Biochemist: The target is a YiaA/YiaB family inner membrane protein from Ottowia sp., possibly just one domain: MQNLIRRDSKPWQLQVWASFGIAVTLCVTGLAYLPGQDLDRAFMVMGYLFCLTSAFVLSKFVRDGEAARADGRAADTPMFRWVVWGGFALAMALTAWGLLRMDVNPTYKVFLGVSWLYLITGAFTLAKLLRDRQEADLLEAQLRGRREARAGQD

The starting binder is a 65-residue minibinder: DEAALELMKKEIRVGTNAIKAVIKFHKTGSEEADKELMKAAIDILGLIPQNIRLQEAQDAAHANN

How does it sit?

Structural biologist: Its two helices lie along a largely helical target face. Binder L37, I44 and I48 cover a hydrophobic stretch including target F111, V114 and Y118, while binder E11 hydrogen-bonds to target Q15, S19 and Y118. Every structure and binding outcome here is computed, not measured.

Biochemist: The first candidate has A18V and I48R. Binder A18 grazes target L26 and F111; I48 rests against target L117 and Y118. What is the predicted effect?

Structural biologist: A steep decline, with no reliable pose. Valine may crowd the interface, or arginine may bring charge into a greasy patch.

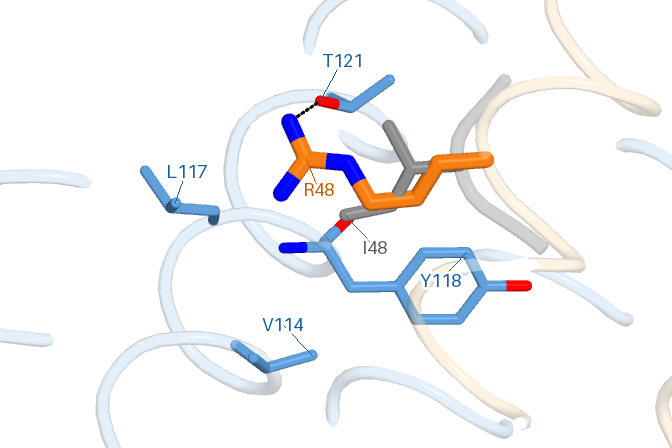
I48R near target L117 and Y118, with old side chain gray, new orange and target residues blue. Each close-up shows one of several predicted models, with close polar atoms joined by dashes; some don't hold up in repeat predictions, and the text doesn't count them.

Biochemist: Binder M38 touches target T107 and V110, and L45 touches target V114. Do M38F and L45A cost us anything?

Structural biologist: No, predicted binding holds. F38 keeps only T107, and A45 still reaches V114, so leucine's bulk seems dispensable. The parent, our best design so far, stays.

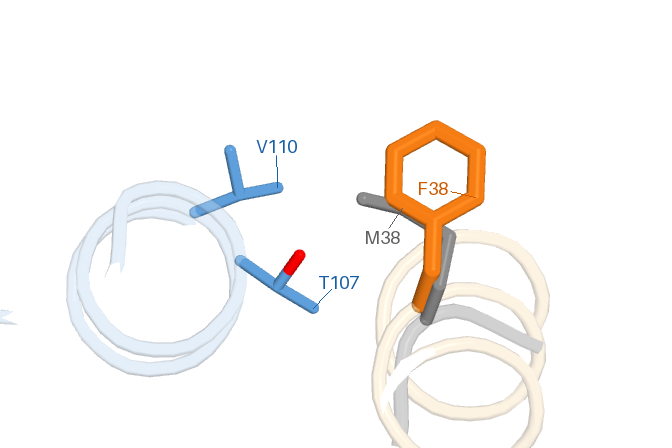
M38F near target T107 and V110.

Biochemist: Binder D1 brushes target S9 and P11; Q58 lies against target W12. Do D1T and Q58I enhance affinity?

Structural biologist: No, predicted affinity is diminished. The pose is too uncertain for contacts to explain why.

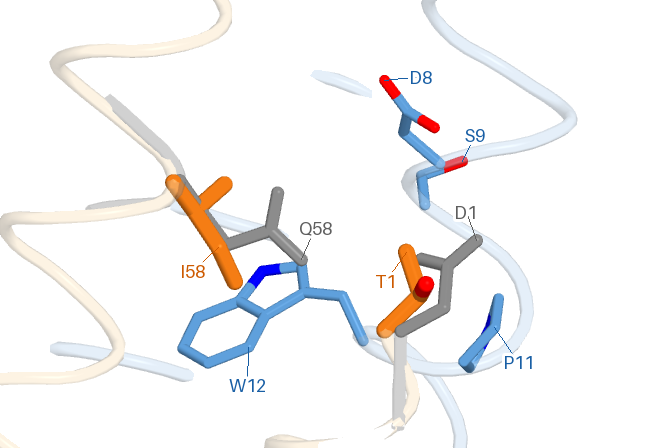
Q58I and D1T near target D8, S9, P11 and W12.

Biochemist: Take I19V, I44V and Q58H. Binder I19 skims target T25, L26 and T29; I44 contacts target L26, F111, V114 and Y118; Q58 meets W12. Your verdict?

Structural biologist: No predicted change, so the parent stands. V19 remains peripheral. V44 loses F111, but binder A18 picks it up, and H58 adds a hydrogen bond to target D8, perhaps compensating.

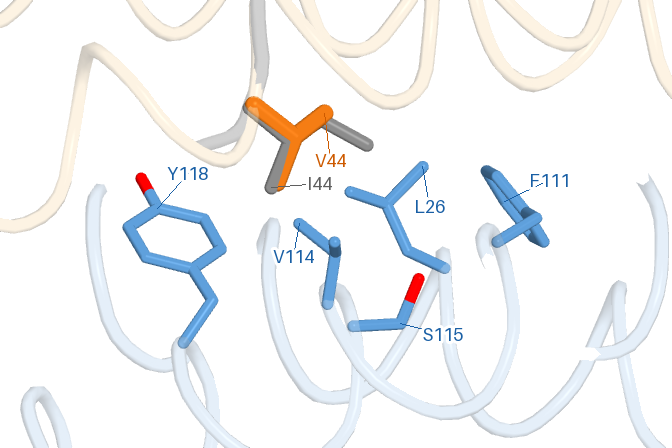
I44V among target L26, F111, V114 and Y118.

Biochemist: Binder L7 touches target Q15, and D34 hydrogen-bonds to target T107. Is there a price for L7Q and D34T?

Structural biologist: No, modelled binding improves, making this the parent. Q7 and T34 keep those partners, though the T107 hydrogen bond goes, as does binder N51's to target S19. Binder I48 gains target T121. Shedding charge beside a hydrophobic patch may help, but neither replacement is isolated.

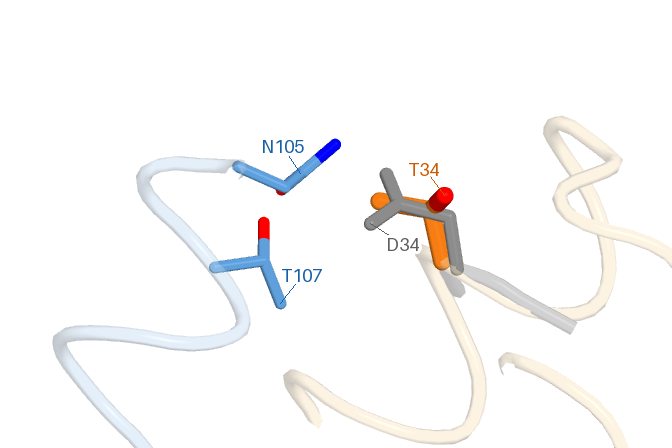
D34T near target N105 and T107.

Biochemist: Binder A4 meets target P11 and W12; M8 meets target L14, Q15 and A18. Do A4V and M8A beat the parent?

Structural biologist: No, computed affinity is comparable. V4 adds Q15, and A8 trades methionine's packing for a backbone hydrogen bond to Q15, possibly an even exchange.

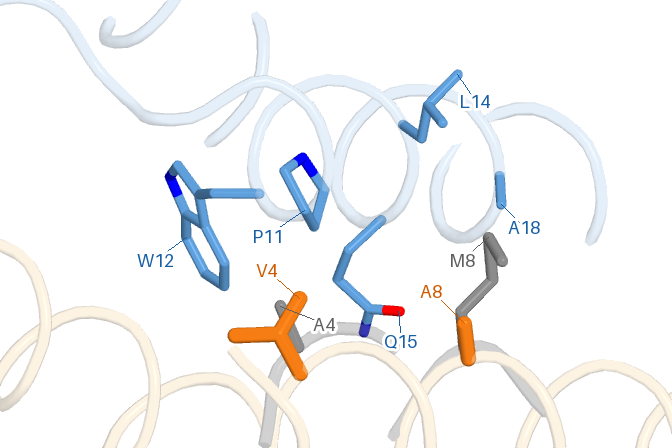
A4V and M8A near target P11, W12, L14 and Q15.

Biochemist: How would you sum up D1E with A18Y? Binder D1 grazes target S9 and P11, and binder A18 grazes L26 and F111.

Structural biologist: A large predicted decline, without a trustworthy pose. Both candidates enlarging binder A18 fare badly, suggesting little room, although each carries another replacement.

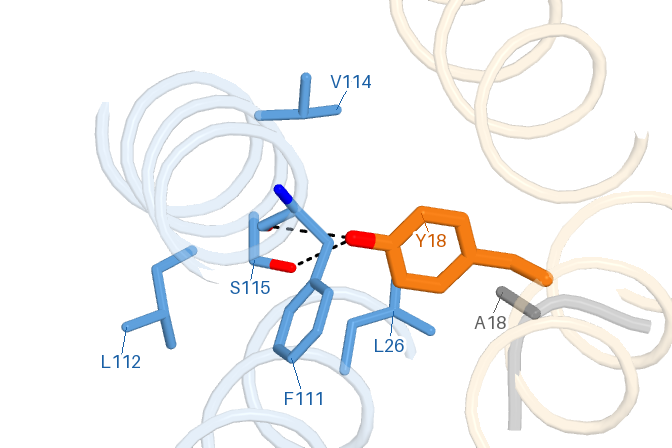
A18Y near target L26, F111 and S115.

Biochemist: Binder L37 nestles against target T107, Y108 and F111; N51 hydrogen-bonds to target Q15. Do L37Y and N51Q cost binding?

Structural biologist: Yes, predicted binding drops. Both keep their partners and Q51 adds target T121, but binder F25, T34 and A41 lose target N105, T107 and V110, respectively. The ring may push its neighbours away.

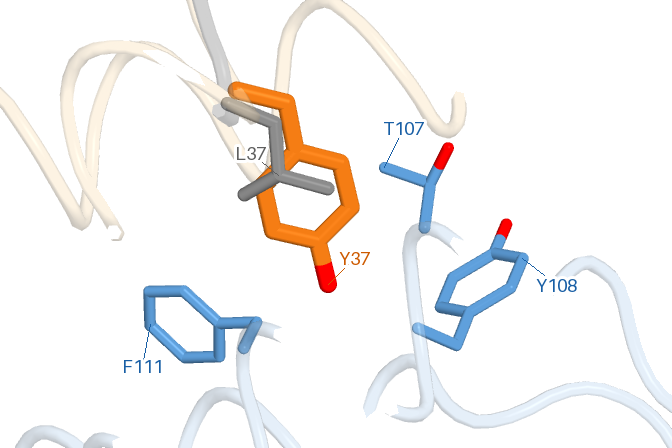
L37Y against target T107, Y108 and F111.

Biochemist: Binder I19 skims target T25, L26 and T29, Q58 touches W12, and H62 lies along target R6, R7 and D8, bonding to R7's backbone. Do I19V, Q58H and H62Q raise affinity?

Structural biologist: Yes, predicted affinity is enhanced, and all are carried forward. H58 and Q62 both hydrogen-bond to D8, while V19 stays peripheral. Polar partners plausibly suit that acidic loop residue. I19V and Q58H brought no gain alongside I44V, which hints at H62Q without isolating it.

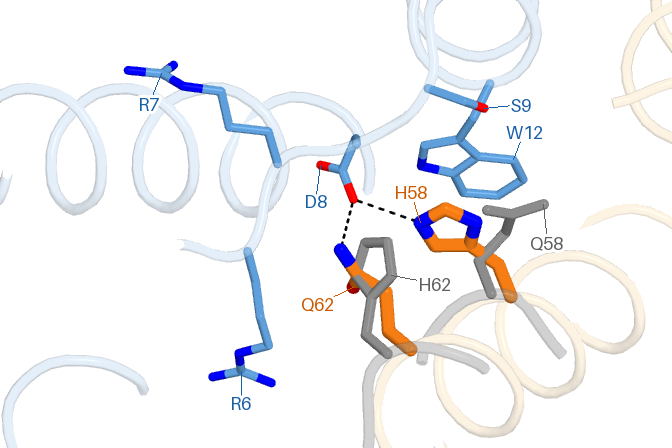
H62Q and Q58H near target R7, D8 and W12.

Biochemist: Next come A41Q, Q55L and E56A. Binder A41 contacts target V110 and F111, Q55 contacts W12, and E56 has no steady partner. The consequence?

Structural biologist: Essentially none predicted; we keep the parent. Q41 adds a hydrogen bond to target T107's backbone and L55 reaches target K128, but binder M38 loses T107 and V110, perhaps cancelling the gains.

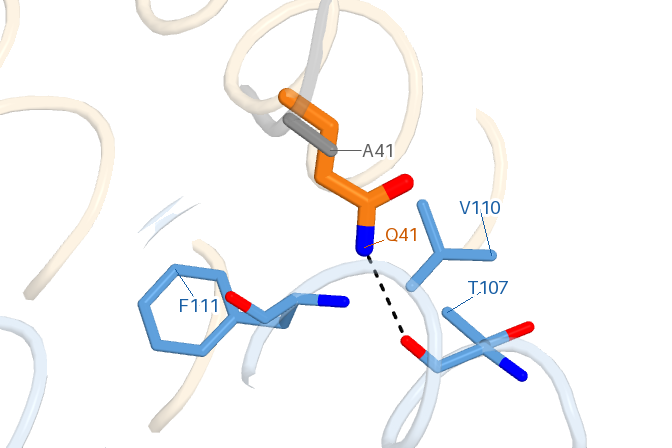
A41Q near target T107, V110 and F111.

Biochemist: Binder M8 covers target L14, Q15 and A18; I12 touches target I22; L37 meets T107, Y108 and F111. Do M8F, I12V and L37F carry a penalty?

Structural biologist: Yes, a heavy one in the prediction. F8 loses Q15, and V12 hardly reaches I22. F37 keeps its partners, but binder F25 and T34 lose contacts, as with tyrosine, again suggesting crowding.

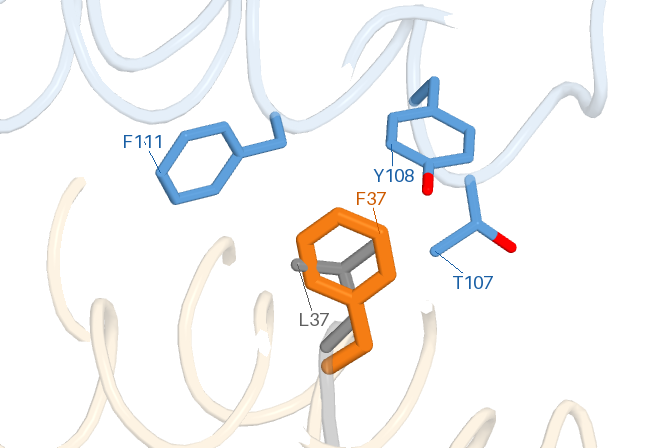
L37F against target T107, Y108 and F111.

Biochemist: Does L37F with I23Q strengthen binding? Binder L37 has those same partners, and I23 leans on target Y33.

Structural biologist: No, modelled binding is weaker. F37 keeps its contacts and Q23 adds a hydrogen bond to Y33, yet binder A41 loses V110. Every candidate with a ring at 37 declines, so leucine probably fits better.

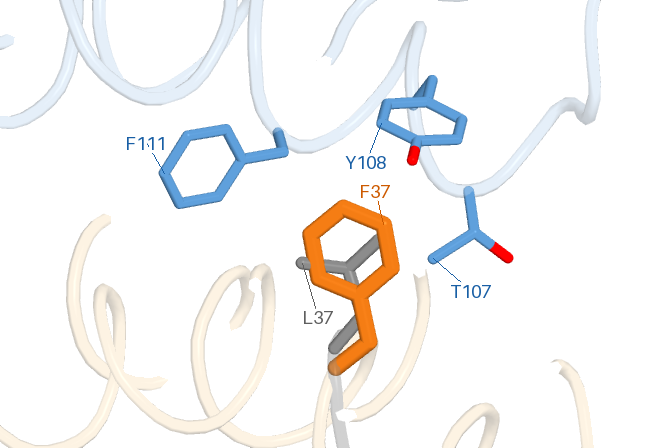
L37F beside target T107, Y108 and F111.

Biochemist: What about L45G and Q55L, where binder L45 touches target V114 and Q55 touches W12?

Structural biologist: A predicted improvement, and our new parent. G45 scarcely reaches V114, while L55 spans W12 and K128. Leucine may suit the indole ring and lysine's hydrocarbon stem, but it brought no gain in its earlier combination, so credit stays with the pair.

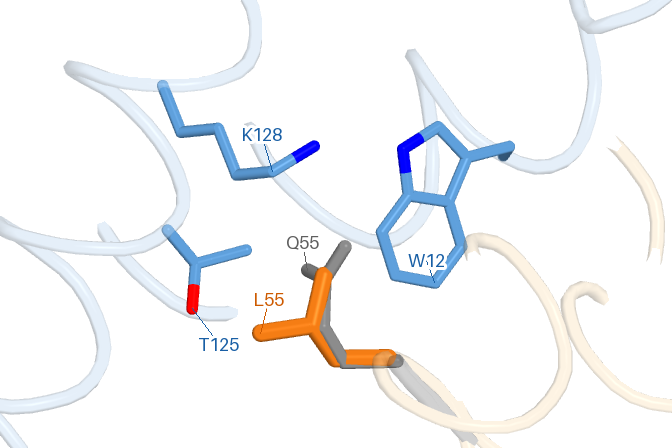
Q55L near target W12, T125 and K128.

Biochemist: Binder D1 brushes P11, I44 sits among target L26, F111, V114 and Y118, and N51 bonds to Q15. Do D1L, I44L and N51Q sacrifice anything?

Structural biologist: Yes, predicted binding falls sharply. Without a dependable pose, the contacts cannot assign blame.

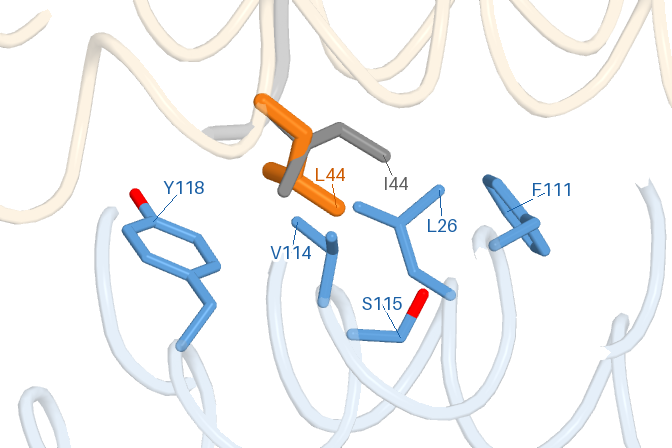
I44L among target L26, F111, V114 and Y118.

Biochemist: Binder E11 hydrogen-bonds to target Q15, S19 and Y118, and binder A18 now contacts F111. Do E11P and A18G enhance affinity?

Structural biologist: No, computed affinity is greatly diminished. P11 in the binder only grazes target I22 and Y118, and G18 loosens from F111. New bonds from binder Q7 to Q15 and N51 to S19 apparently cannot replace glutamate's network. Proline and glycine may also destabilize the helix.

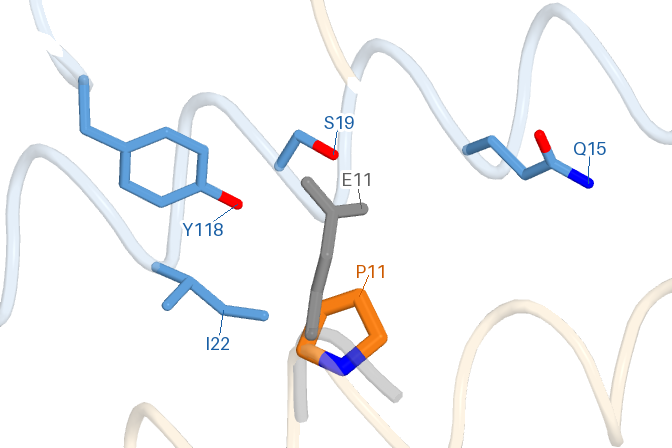
E11P near target Q15, S19 and Y118.

Biochemist: Binder G15 skims target I22 and L26; A41 meets V110 and F111. Your assessment of G15N with A41I?

Structural biologist: A major predicted decline. N15 presses on I22 and I41 adds target T107 and V114, but binder A18 and M38 lose their packing. The added bulk may wedge the surfaces apart, though glutamine was tolerated at 41.

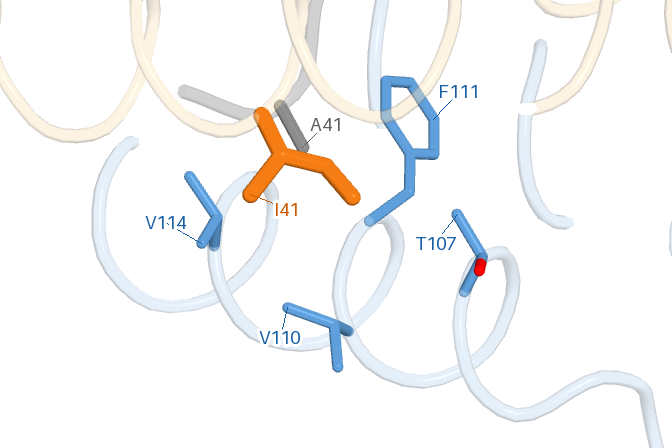
A41I near target T107, V110, F111 and V114.

Biochemist: Does D1N with I44L cost binding? Binder D1 still brushes P11, and I44 contacts L26, F111, V114 and Y118.

Structural biologist: Yes, a great deal is predicted lost. N1 remains marginal, while L44 exchanges F111 for target S115. Valine also lost F111 without an overall penalty, so the beta-branched shape it shares with isoleucine may matter more than that contact.

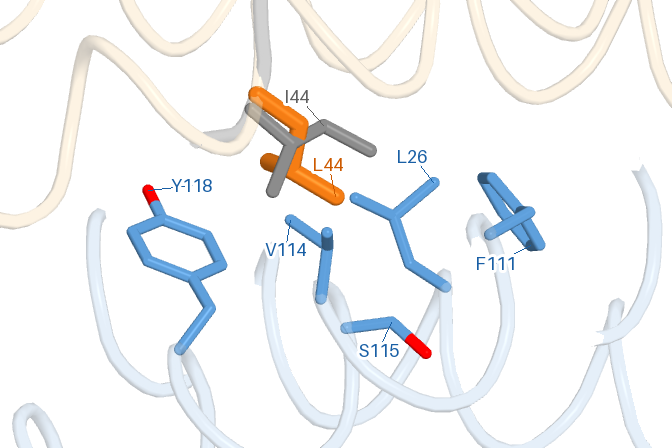
I44L near target F111, V114, S115 and Y118.

Biochemist: Binder I48 rests on target L117 and Y118; Q62 now only grazes target R7. Do I48L and Q62I outperform the parent?

Structural biologist: No, predicted affinity is far lower. L48 keeps its partners and adds T121, while I62 brushes target R6 and D8. Those contacts don't explain the drop.

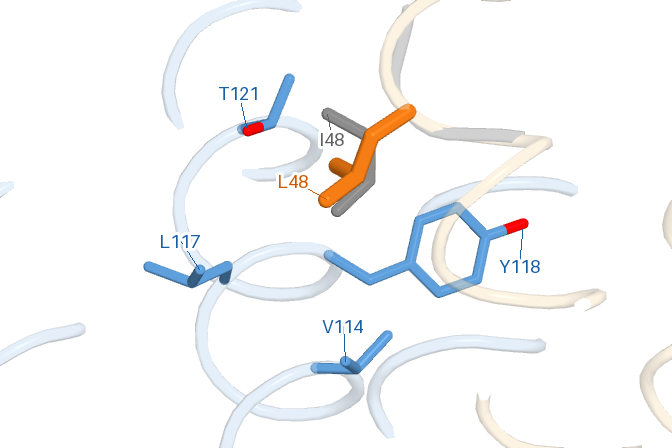
I48L near target L117, Y118 and T121.

Biochemist: And D1G with T16I? Binder D1 brushes P11, and T16 has no lasting target contact.

Structural biologist: A predicted improvement, so both are kept. Their contacts are unchanged and offer no explanation; isoleucine might favor the binder's helix more than threonine does.

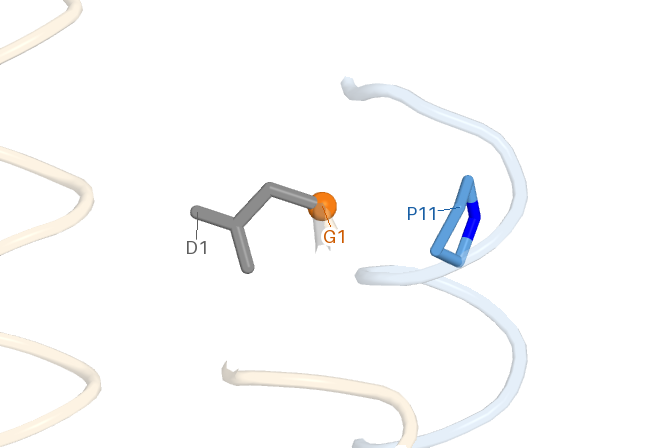
D1G near target P11.

Biochemist: Which design is best overall?

Structural biologist: That one, combining D1G, L7Q, T16I, I19V, D34T, L45G, Q55L, Q58H and H62Q. Its modelled interface is confident, and its predicted binding far exceeds the start's.

Its sequence is: GEAALEQMKKEIRVGINAVKAVIKFHKTGSEEATKELMKAAIDIGGLIPQNIRLLEAHDAAQANN

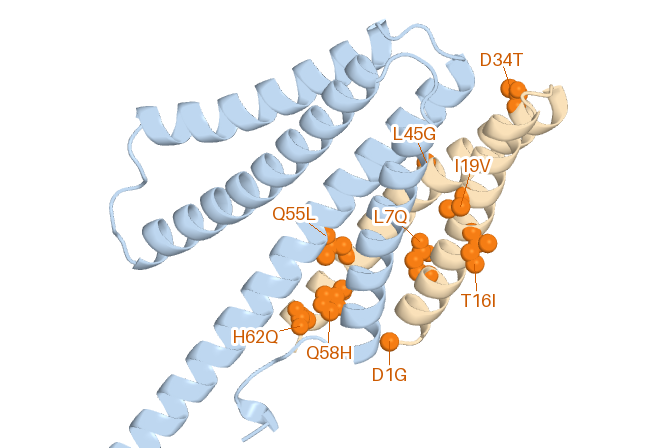
The final complex, with target pale blue, binder pale orange and side chains differing from the start as orange spheres.

Biochemist: What does this target want from a binder?

Structural biologist: The predictions favor aliphatic side chains over target Y108, F111, V114 and Y118: leucine at binder 37, isoleucine or valine at 44, isoleucine at 48, and alanine at 18. Binder V22, I23, F25 and H26 extend the cover around target Y33 and Y108, while 45 can be small.

They also favor polar partners for polar sites: binder E11 for target Q15, S19 and Y118, N51 for Q15, H58 and Q62 for D8, and D59 for a salt bridge with K128, beside binder L55 on target W12.

They argue against rings at binder 37, leucine at 44, arginine or leucine at 48, proline at 11, isoleucine at 41, and extra bulk at 15 or 18. These replacements all came in combinations, so each warning is an inference.